The problem at this site is how to grip a largely polar surface, where acidic and basic side chains sit among glutamines and exposed backbone, and any group taken out of water needs a new partner. The target is a DUF7344 domain-containing protein from Halomicroarcula laminariae, and the binder is an antibody Fv. All structures and outcomes here are model predictions, and experiments might show otherwise.

Target sequence: MTDQAIGYGPLFSVLAHPRRRALVVLLAIAPEGSLDLATAAHVLAVLEDGSGVSTKQVRNVRTSLKRSHQAPLQTADIVEYGTSRLERGPRFGAAVRAIAHAAEKPQTQQ

Starting design: VH: QVQLVQSGAEVKKPGSSVKVSCKASGYTDTNGKTNWVRQAPGQGLEWMGRVIAKNGTTDYAEKFKKRVTITADKSTSTAYMELSSLRSEDTAVYYCARRNVGRGYREYWGQGTLVTVSS VL: EIVLTQSPDFQSVTPKEKVTITCSANSAVDHMYWYQQKPDQSPKLWVHGTSKLASGVPSRFSGSGSGTDFTLTINSLEAEDAATYYCHHYEYGSRTFGGGTKVEIK

Computed backbone of the complex, before any changes:
């Protein structure tokens, strides 16, 4: 037992939401660890609903990234938000390891 | 050009409070985090807490949690740190710091504010 | 709370020689950050994510380590590198600095 790194607490609570985990994975493969918010919303919508997503579906994801997901991710230091861009935060590596340790990963790279 | 400008030095009596301001000039956005760090004379750095301007969310070091209040005013691009029940060991230079997203990995620090607590 | 212990507290080093600063944590941390501070100046972020140099930092600096043991290295000391260096970590509920290492030119 006992690795505190696999323990739970606030990091796992934040990452319980599948969209947040998928966003972490996207930032892990993004060039320079940075991703345009509109691009992130589009890719996440496709991952969730398949190709051919509507503009409304993409817009809904984009709104949720700002309204629902920003505070948890930013407060936990996992993702940094700019006006139109997302970047890896100081605890990003811990988030990646937590996702990998939990053994429930989104589909890998397309 | 991003700059953090802090309020001037203060001399305070034990038991009183101090409120230090940190105004960002140049381009910054409201998503940033403003951290507060202090340094007693001849000593090392000590993190006190931080605030996220967009939603006002704070995180405080346990040592200061009962005495510190950190706030942000988005309309003036200013963060504040208020420390209450001052003691002589609170004599220090108080710094604010923040990072701008989308400008590479850069962190900006204010010039520091000396707070002297003496009777 | 995670305690960071830096070693040595002080080094006086001949120009062009190698400087090695260590930072040991009392339990494992994800990454180490390093700050440079010169007298009467604000600290400057120097290394982030253990090994990535902040903007404008000369390539003679490098950071390394994992787990509990981390190192900042200056492979050929220049006069402008005389400063105090602090390690710093992020952990949920704990963010602390090391005690500092002062580097002077001999």

Binder residues carry HC or LC for the heavy or light chain, and unprefixed residues belong to the target. Numbering runs sequentially along each chain, without an antibody scheme.

We begin with HC G102D in CDR-H3, where the glycine hydrogen-bonds to Glu87 through its backbone. The computed verdict is beneficial, and this variant becomes the incumbent, the best design so far and the base for further replacements. The aspartate gives up that bond, lies against Gly82 and Thr83, and hydrogen-bonds to the backbone of Thr83, Ser84 and Arg85 and the hydroxyls of Thr83 and Ser84. This turn probably offers a ready-made nest of donors for a carboxylate.

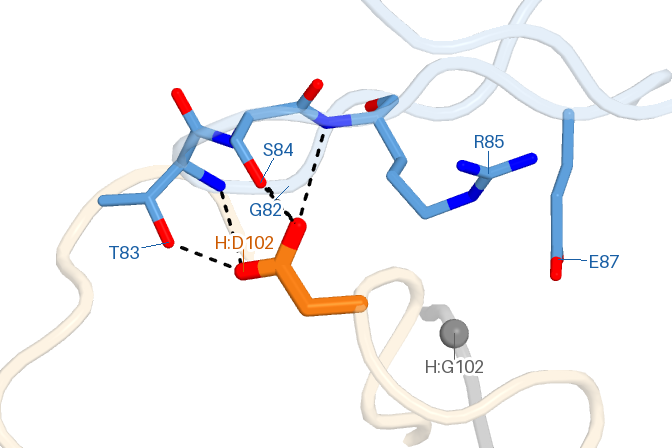
HC G102D, with the old residue in gray, the new side chain in orange, and target Gly82, Thr83, Ser84, Arg85 and Glu87 in blue. Throughout, dashed lines are the polar contacts of just the one model drawn; a bond that most other predictions lack is treated as absent in the text.

LC K52R replaces a CDR-L2 lysine that only grazes Glu32. All told, the variant is predicted to bind much as before, and it is set aside. The arginine reaches the Glu32 backbone and pairs with Glu87, but also rests against Arg88, whose like charge may cancel the gain.

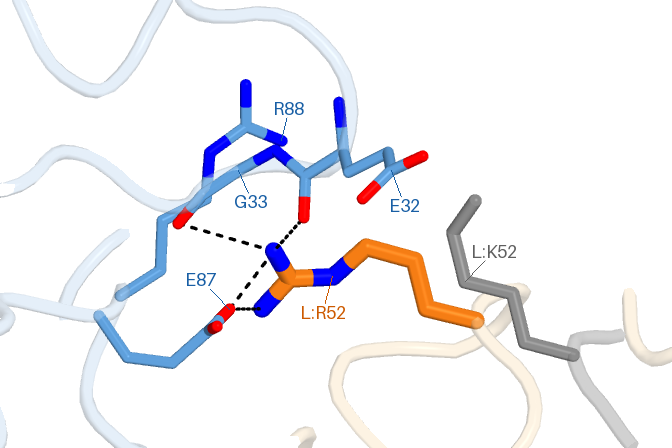
LC K52R with target Glu32, Gly33, Glu87 and Arg88.

HC N31D and LC E91S come together. The CDR-H1 asparagine hydrogen-bonds to Gln70, Gln74 and the Gly82 backbone and leans on Tyr81, while the CDR-L3 glutamate hardly reaches Arg91 in the incumbent. The pair is expected to leave binding about as it is, and neither is kept. HC Asp31 merely brushes Gln74, and LC Ser91 stays marginal. Small gains elsewhere, such as HC Ile52 meeting Thr75, may offset the lost bonds.

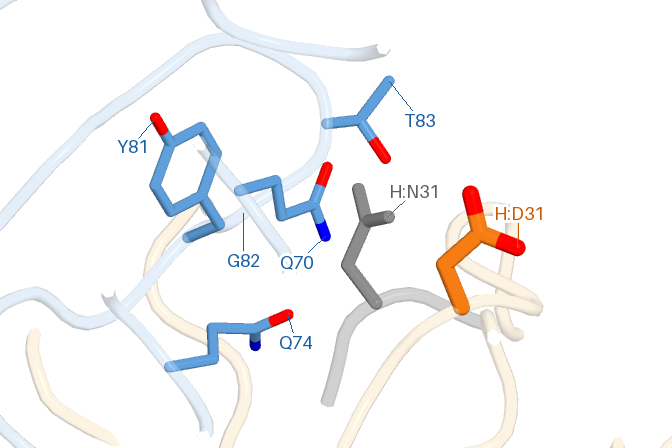
HC N31D with target Gln70, Gln74, Tyr81 and Gly82.

The next variant combines HC N55F with LC K52R. The CDR-H2 asparagine sits at the edge of contact with Ala71 and Thr75, as the lysine does with Glu32. Should the binder carry both, its predicted affinity rises, so both go forward. HC Phe55 lies on the helix at Gln70 and Ala71, and LC Arg52 bonds to the Glu32 backbone. Since the arginine alone changes little, the ring covering helical surface is the likelier cause, though the two may cooperate.

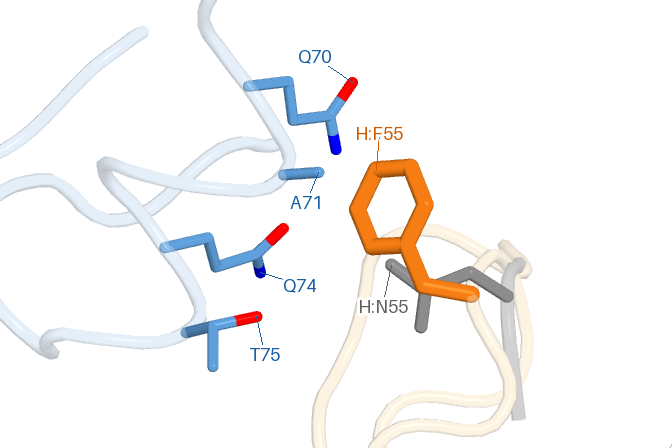
HC N55F with target Gln70, Ala71, Gln74 and Thr75.

HC N31D is now tried alone, replacing the asparagine that engages Gln70, Gln74, Tyr81 and Gly82. The prediction registers no real change, and the incumbent stays. The aspartate has only glancing contact with Lys66, Gln70 and Gln74, and HC Lys33 lets go of Gln74. The contacts do not explain why these losses cost so little.

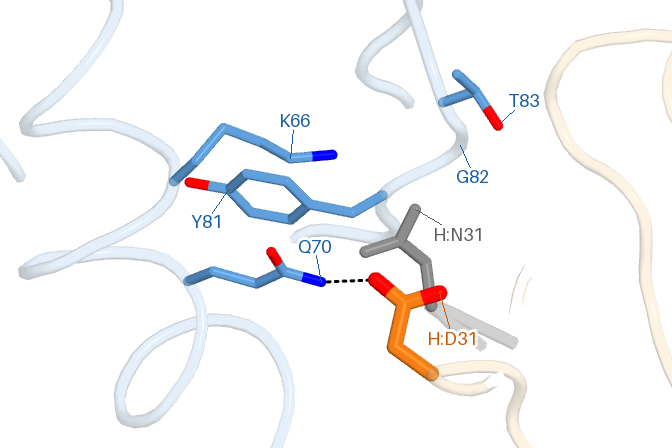
HC N31D with target Lys66, Gln70, Tyr81 and Gly82.

HC K33D reverses a charge in CDR-H1, where the lysine forms salt bridges with Asp77 and Glu80 and bonds to the Gln74 backbone. According to the prediction, this makes the binder better at holding the target, and it is adopted. The aspartate hydrogen-bonds to Gln74, although it lies near the like-charged Asp77. Meanwhile HC Arg99 forms a salt bridge with Glu80, and HC Tyr105 hydrogen-bonds to the same carboxylate. My reading is that removing the lysine frees Glu80 for better-placed partners in CDR-H3.

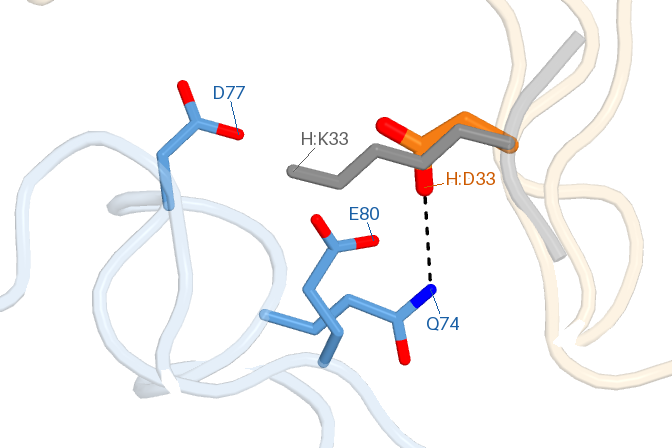
HC K33D with target Gln74, Asp77 and Glu80.

LC Y90T shrinks a CDR-L3 tyrosine that rests on Pro90. The computed verdict is inconsequential, and the tyrosine stays. Threonine still reaches the proline, which suggests that this contact does not need an aromatic ring.

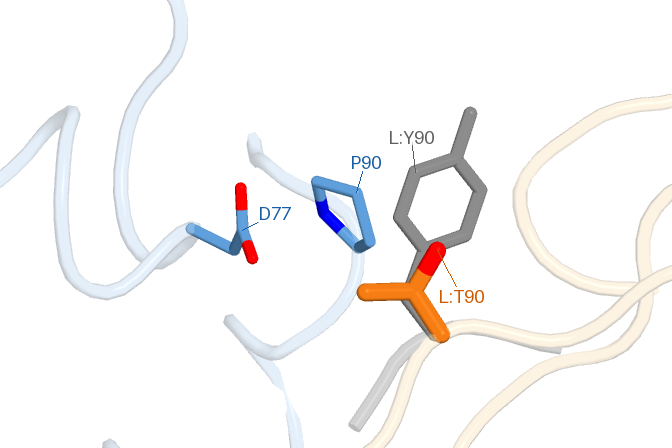
LC Y90T with target Asp77 and Pro90.

HC R99Y and HC D102P together alter CDR-H3, replacing the arginine paired with Glu80 and the aspartate bonded to the turn from Thr83 to Arg85. All told, the variant is predicted to bind far more weakly, and it is dropped. No reliable pose emerges, so its contacts cannot be read. Tyrosine lacks the charge for the salt bridge, and proline's side chain cannot accept hydrogen bonds; either or both could be responsible.

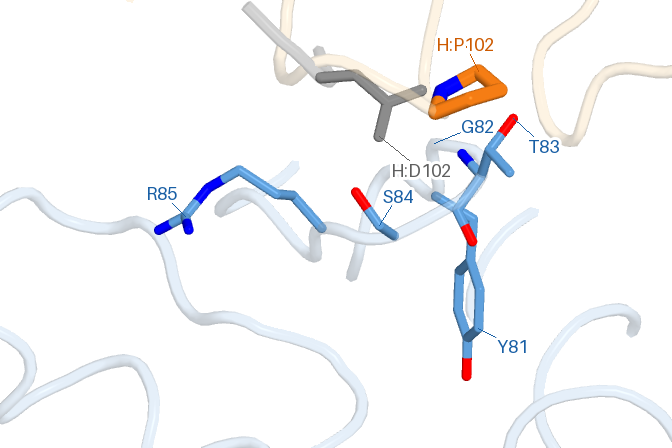
HC D102P, with the variant laid onto the earlier design's pose, beside target Tyr81 through Arg85.

HC N31D returns, now in a binder carrying HC Asp33, with the asparagine still contacting Gln70, Gln74, Tyr81 and Gly82. It is expected to leave binding essentially unchanged and is not kept. The new aspartate forms a salt bridge with Lys66 and retains the backbone bond to Gln74, but loses Gln70 and Tyr81. With HC Lys54 also close to the positive Lys66, this looks like an even trade.

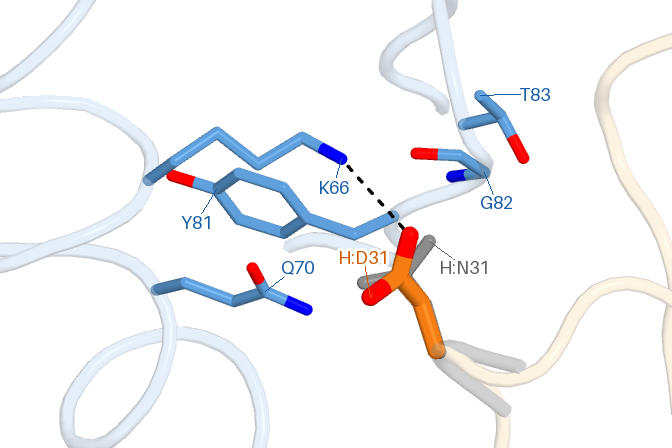
HC N31D beside target Lys66, Gln70, Tyr81 and Gly82.

HC D102R puts a long cation in place of the aspartate that engages Gly82 through Arg85. Should the binder carry it, modelled affinity falls steeply, so the aspartate remains. The arginine manages only a hydrogen bond to Thr83, while HC Asp33 loses its bond to Gln74 and HC Tyr105 leaves Glu80. A bulky donor presumably cannot satisfy a turn that itself presents donors.

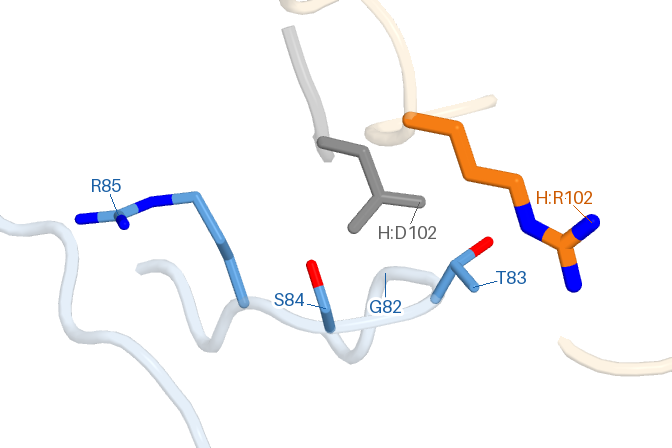
HC D102R with target Gly82, Thr83, Ser84 and Arg85.

HC F55N with LC R52K restores the starting residues at both positions. In the incumbent, the phenylalanine covers Gln70 and Ala71, and the arginine pairs with Glu87 near Arg88. The prediction is a large regression from the incumbent, which stands. HC Asn55 scarcely meets the helix, LC Lys52 bonds to the Glu32 backbone, and the link from HC Asp33 to Gln74 disappears. This fits a role for the ring, although the paired change cannot apportion the loss.

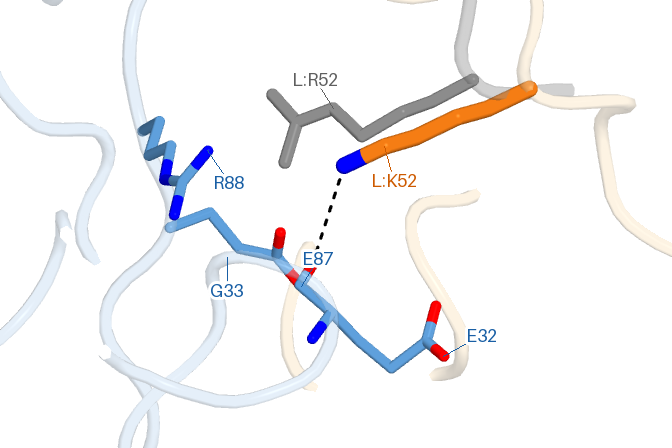
LC R52K with target Glu32, Gly33, Glu87 and Arg88.

HC N31D is next combined with LC Y90T, changing the asparagine beside Gln70, Gln74, Tyr81 and Gly82 and the tyrosine on Pro90. According to the prediction, the binder is hardly better or worse at holding the target, and neither replacement is retained. HC Asp31 keeps most of the old contacts and adds a salt bridge with Lys66, while LC Thr90 still touches Pro90. Repulsion between HC Lys54 and Lys66, or the cost of desolvating a carboxylate, may absorb the benefit.

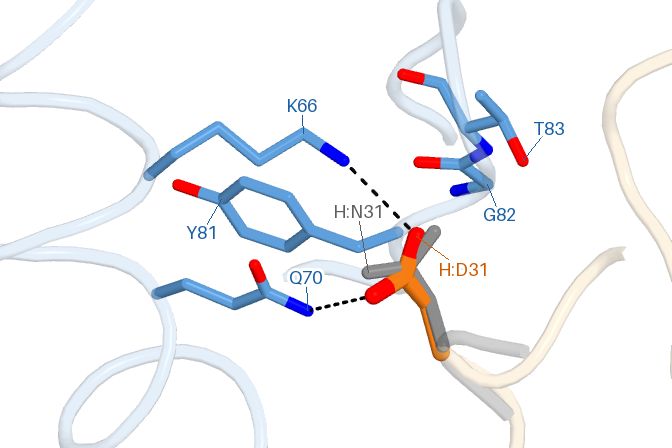
HC N31D among target Lys66, Gln70, Tyr81, Gly82 and Thr83.

LC H31M replaces a CDR-L1 histidine in faint contact with Pro90 and Gly93. The modelled effect is negligible, and the histidine stays. Methionine skims Gly89, Pro90, Phe92 and Gly93 without settling against them, so it probably buries little extra surface.

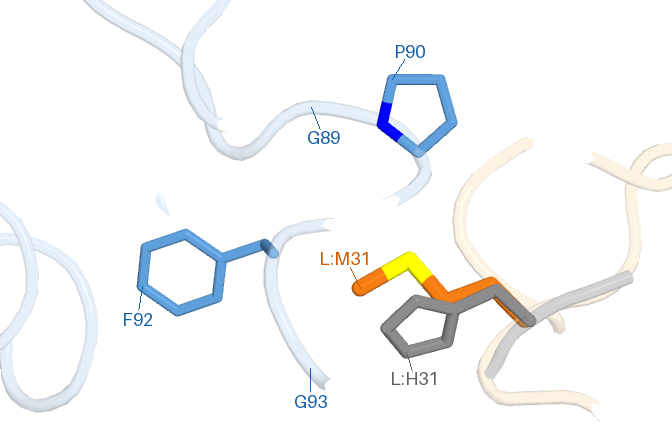
LC H31M with target Gly89, Pro90, Phe92 and Gly93.

LC E91S, by itself this time, removes the glutamate that lies loosely beside Arg91. All told, the variant binds no differently to speak of in the model, and it is left behind. Serine makes no persistent contact with the target. The glutamate does form a salt bridge with Arg91 in the starting structure, but it seems to contribute little in the incumbent.

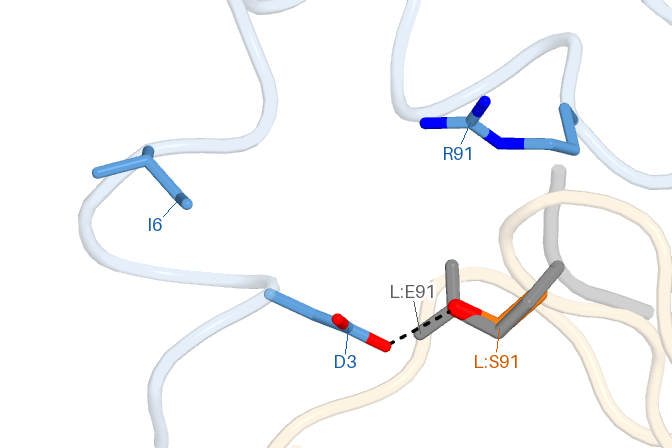
LC E91S with target Asp3, Ile6 and Arg91.

HC R99K exchanges the arginine that lies against Glu80, and pairs with it, for another cation. This is expected to leave binding about level, so arginine is kept. Lysine preserves the salt bridge, although HC Tyr105 loses Glu80 and HC Asp33 loses its bond to Gln74. The positive charge appears to matter more here than the shape of the group bearing it.

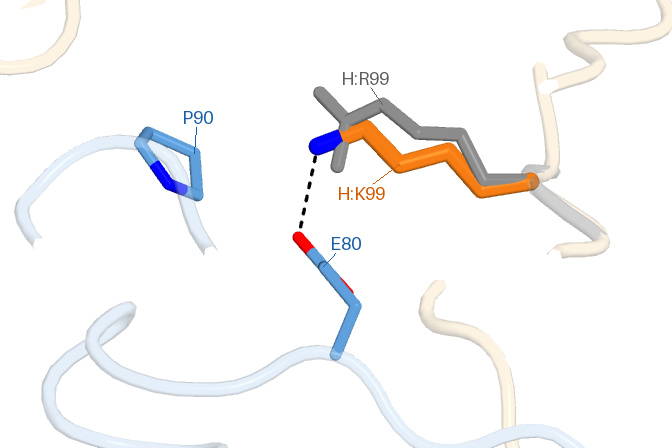
HC R99K with target Glu80 and Pro90.

HC I52H changes the CDR-H2 isoleucine that presses against Gln74. With this replacement, predicted affinity drops sharply, and the incumbent is unchanged. Histidine makes only slight contact with Gln74, HC Asp33 loses its bond to that residue, and HC Lys54 no longer lies along Gln70. A flat, polar ring probably fits poorly where the branched aliphatic group sits, unsettling its neighbours on the helix.

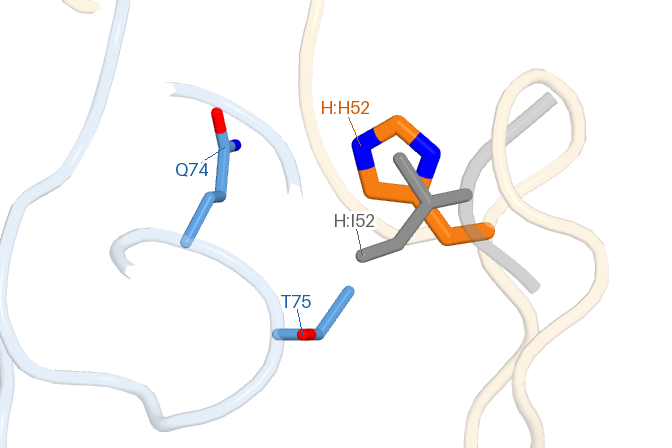
HC I52H with target Gln74 and Thr75.

HC K54L, in the same loop, replaces a lysine that runs along Gln70 and hydrogen-bonds to it. The computed result is a major step down from the incumbent, and the lysine stays. The model finds no trustworthy placement for this variant, so there are no contacts to interpret. Leucine cannot make the hydrogen bond, and its branching may suit this polar spot badly, but that is conjecture.

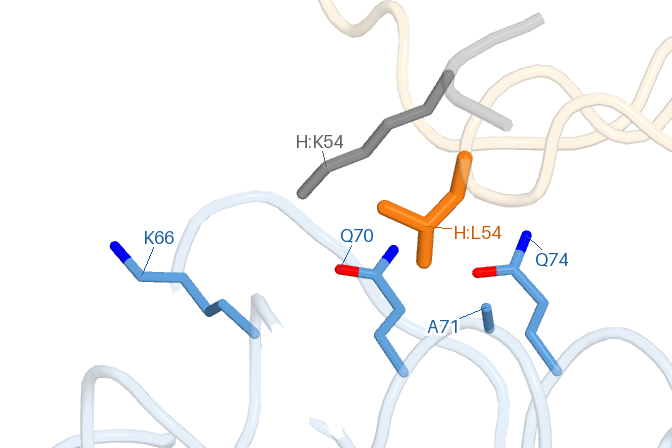
HC K54L, with the variant laid onto the earlier design's pose, beside target Lys66, Gln70, Ala71 and Gln74.

HC Y105F takes the hydroxyl from a CDR-H3 tyrosine that hydrogen-bonds to Glu80 and rests against Glu80 and Glu87. According to the prediction, the binder becomes worse at holding the target, and the replacement is rejected. The ring stays on Glu87 but loses Glu80, which points to the hydroxyl bond. HC R99K loses that bond without a clear penalty, however, so its value may depend on the surroundings.

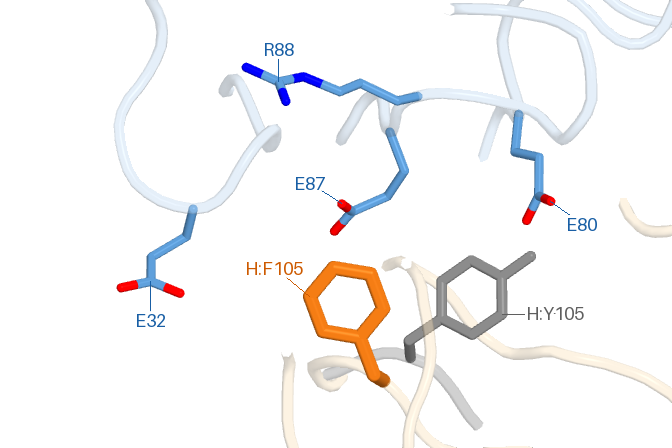
HC Y105F with target Glu32, Glu80, Glu87 and Arg88.

The best design overall therefore carries HC K33D, HC N55F, HC G102D and LC K52R. It is predicted to bind far better than the start, with moderate confidence in the modelled interface.

Final design: VH: QVQLVQSGAEVKKPGSSVKVSCKASGYTDTNGDTNWVRQAPGQGLEWMGRVIAKFGTTDYAEKFKKRVTITADKSTSTAYMELSSLRSEDTAVYYCARRNVDRGYREYWGQGTLVTVSS VL: EIVLTQSPDFQSVTPKEKVTITCSANSAVDHMYWYQQKPDQSPKLWVHGTSRLASGVPSRFSGSGSGTDFTLTINSLEAEDAATYYCHHYEYGSRTFGGGTKVEIK

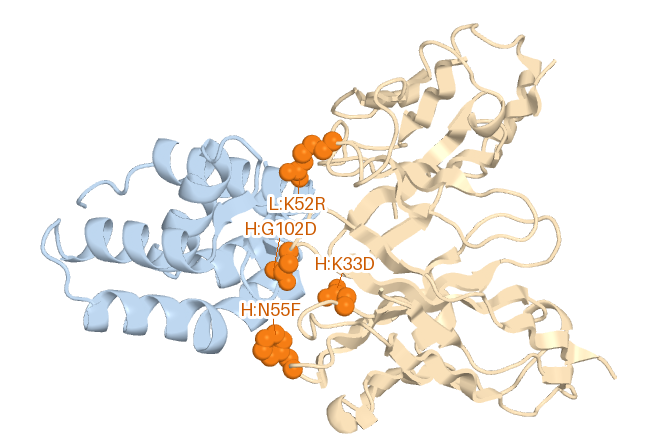
The whole final complex, with the target in pale blue, the binder in pale orange, and side chains that differ from the start as orange spheres.

The predictions favor a binder whose heavy chain holds both the helix around Gln70 and Gln74 and the stretch from Glu80 to Glu87. For the turn at Thr83 and Ser84, they prefer a short carboxylate, HC Asp102. Glu80 is best served by a cation at HC 99, either arginine or lysine, with tyrosine kept at HC 105 and aspartate in place of lysine at HC 33. Along the helix, they favor aliphatic HC Ile52 on Gln74, the long donor HC Lys54 on Gln70, and aromatic HC Phe55 over Gln70 and Ala71, the last tested only alongside LC Arg52. HC Arg50 and LC Arg95 pair with Asp77 in both the starting and final structures, but neither is varied.

HC 31 and LC 31, 90 and 91 tolerate the replacements tried without predicted gain, and an extra salt bridge near a like charge tends to buy little. The changes to avoid, on these predictions, are arginine at HC 102, proline there combined with tyrosine at HC 99, histidine at HC 52, leucine at HC 54, loss of the HC Tyr105 hydroxyl, and joint reversion of HC Phe55 and LC Arg52.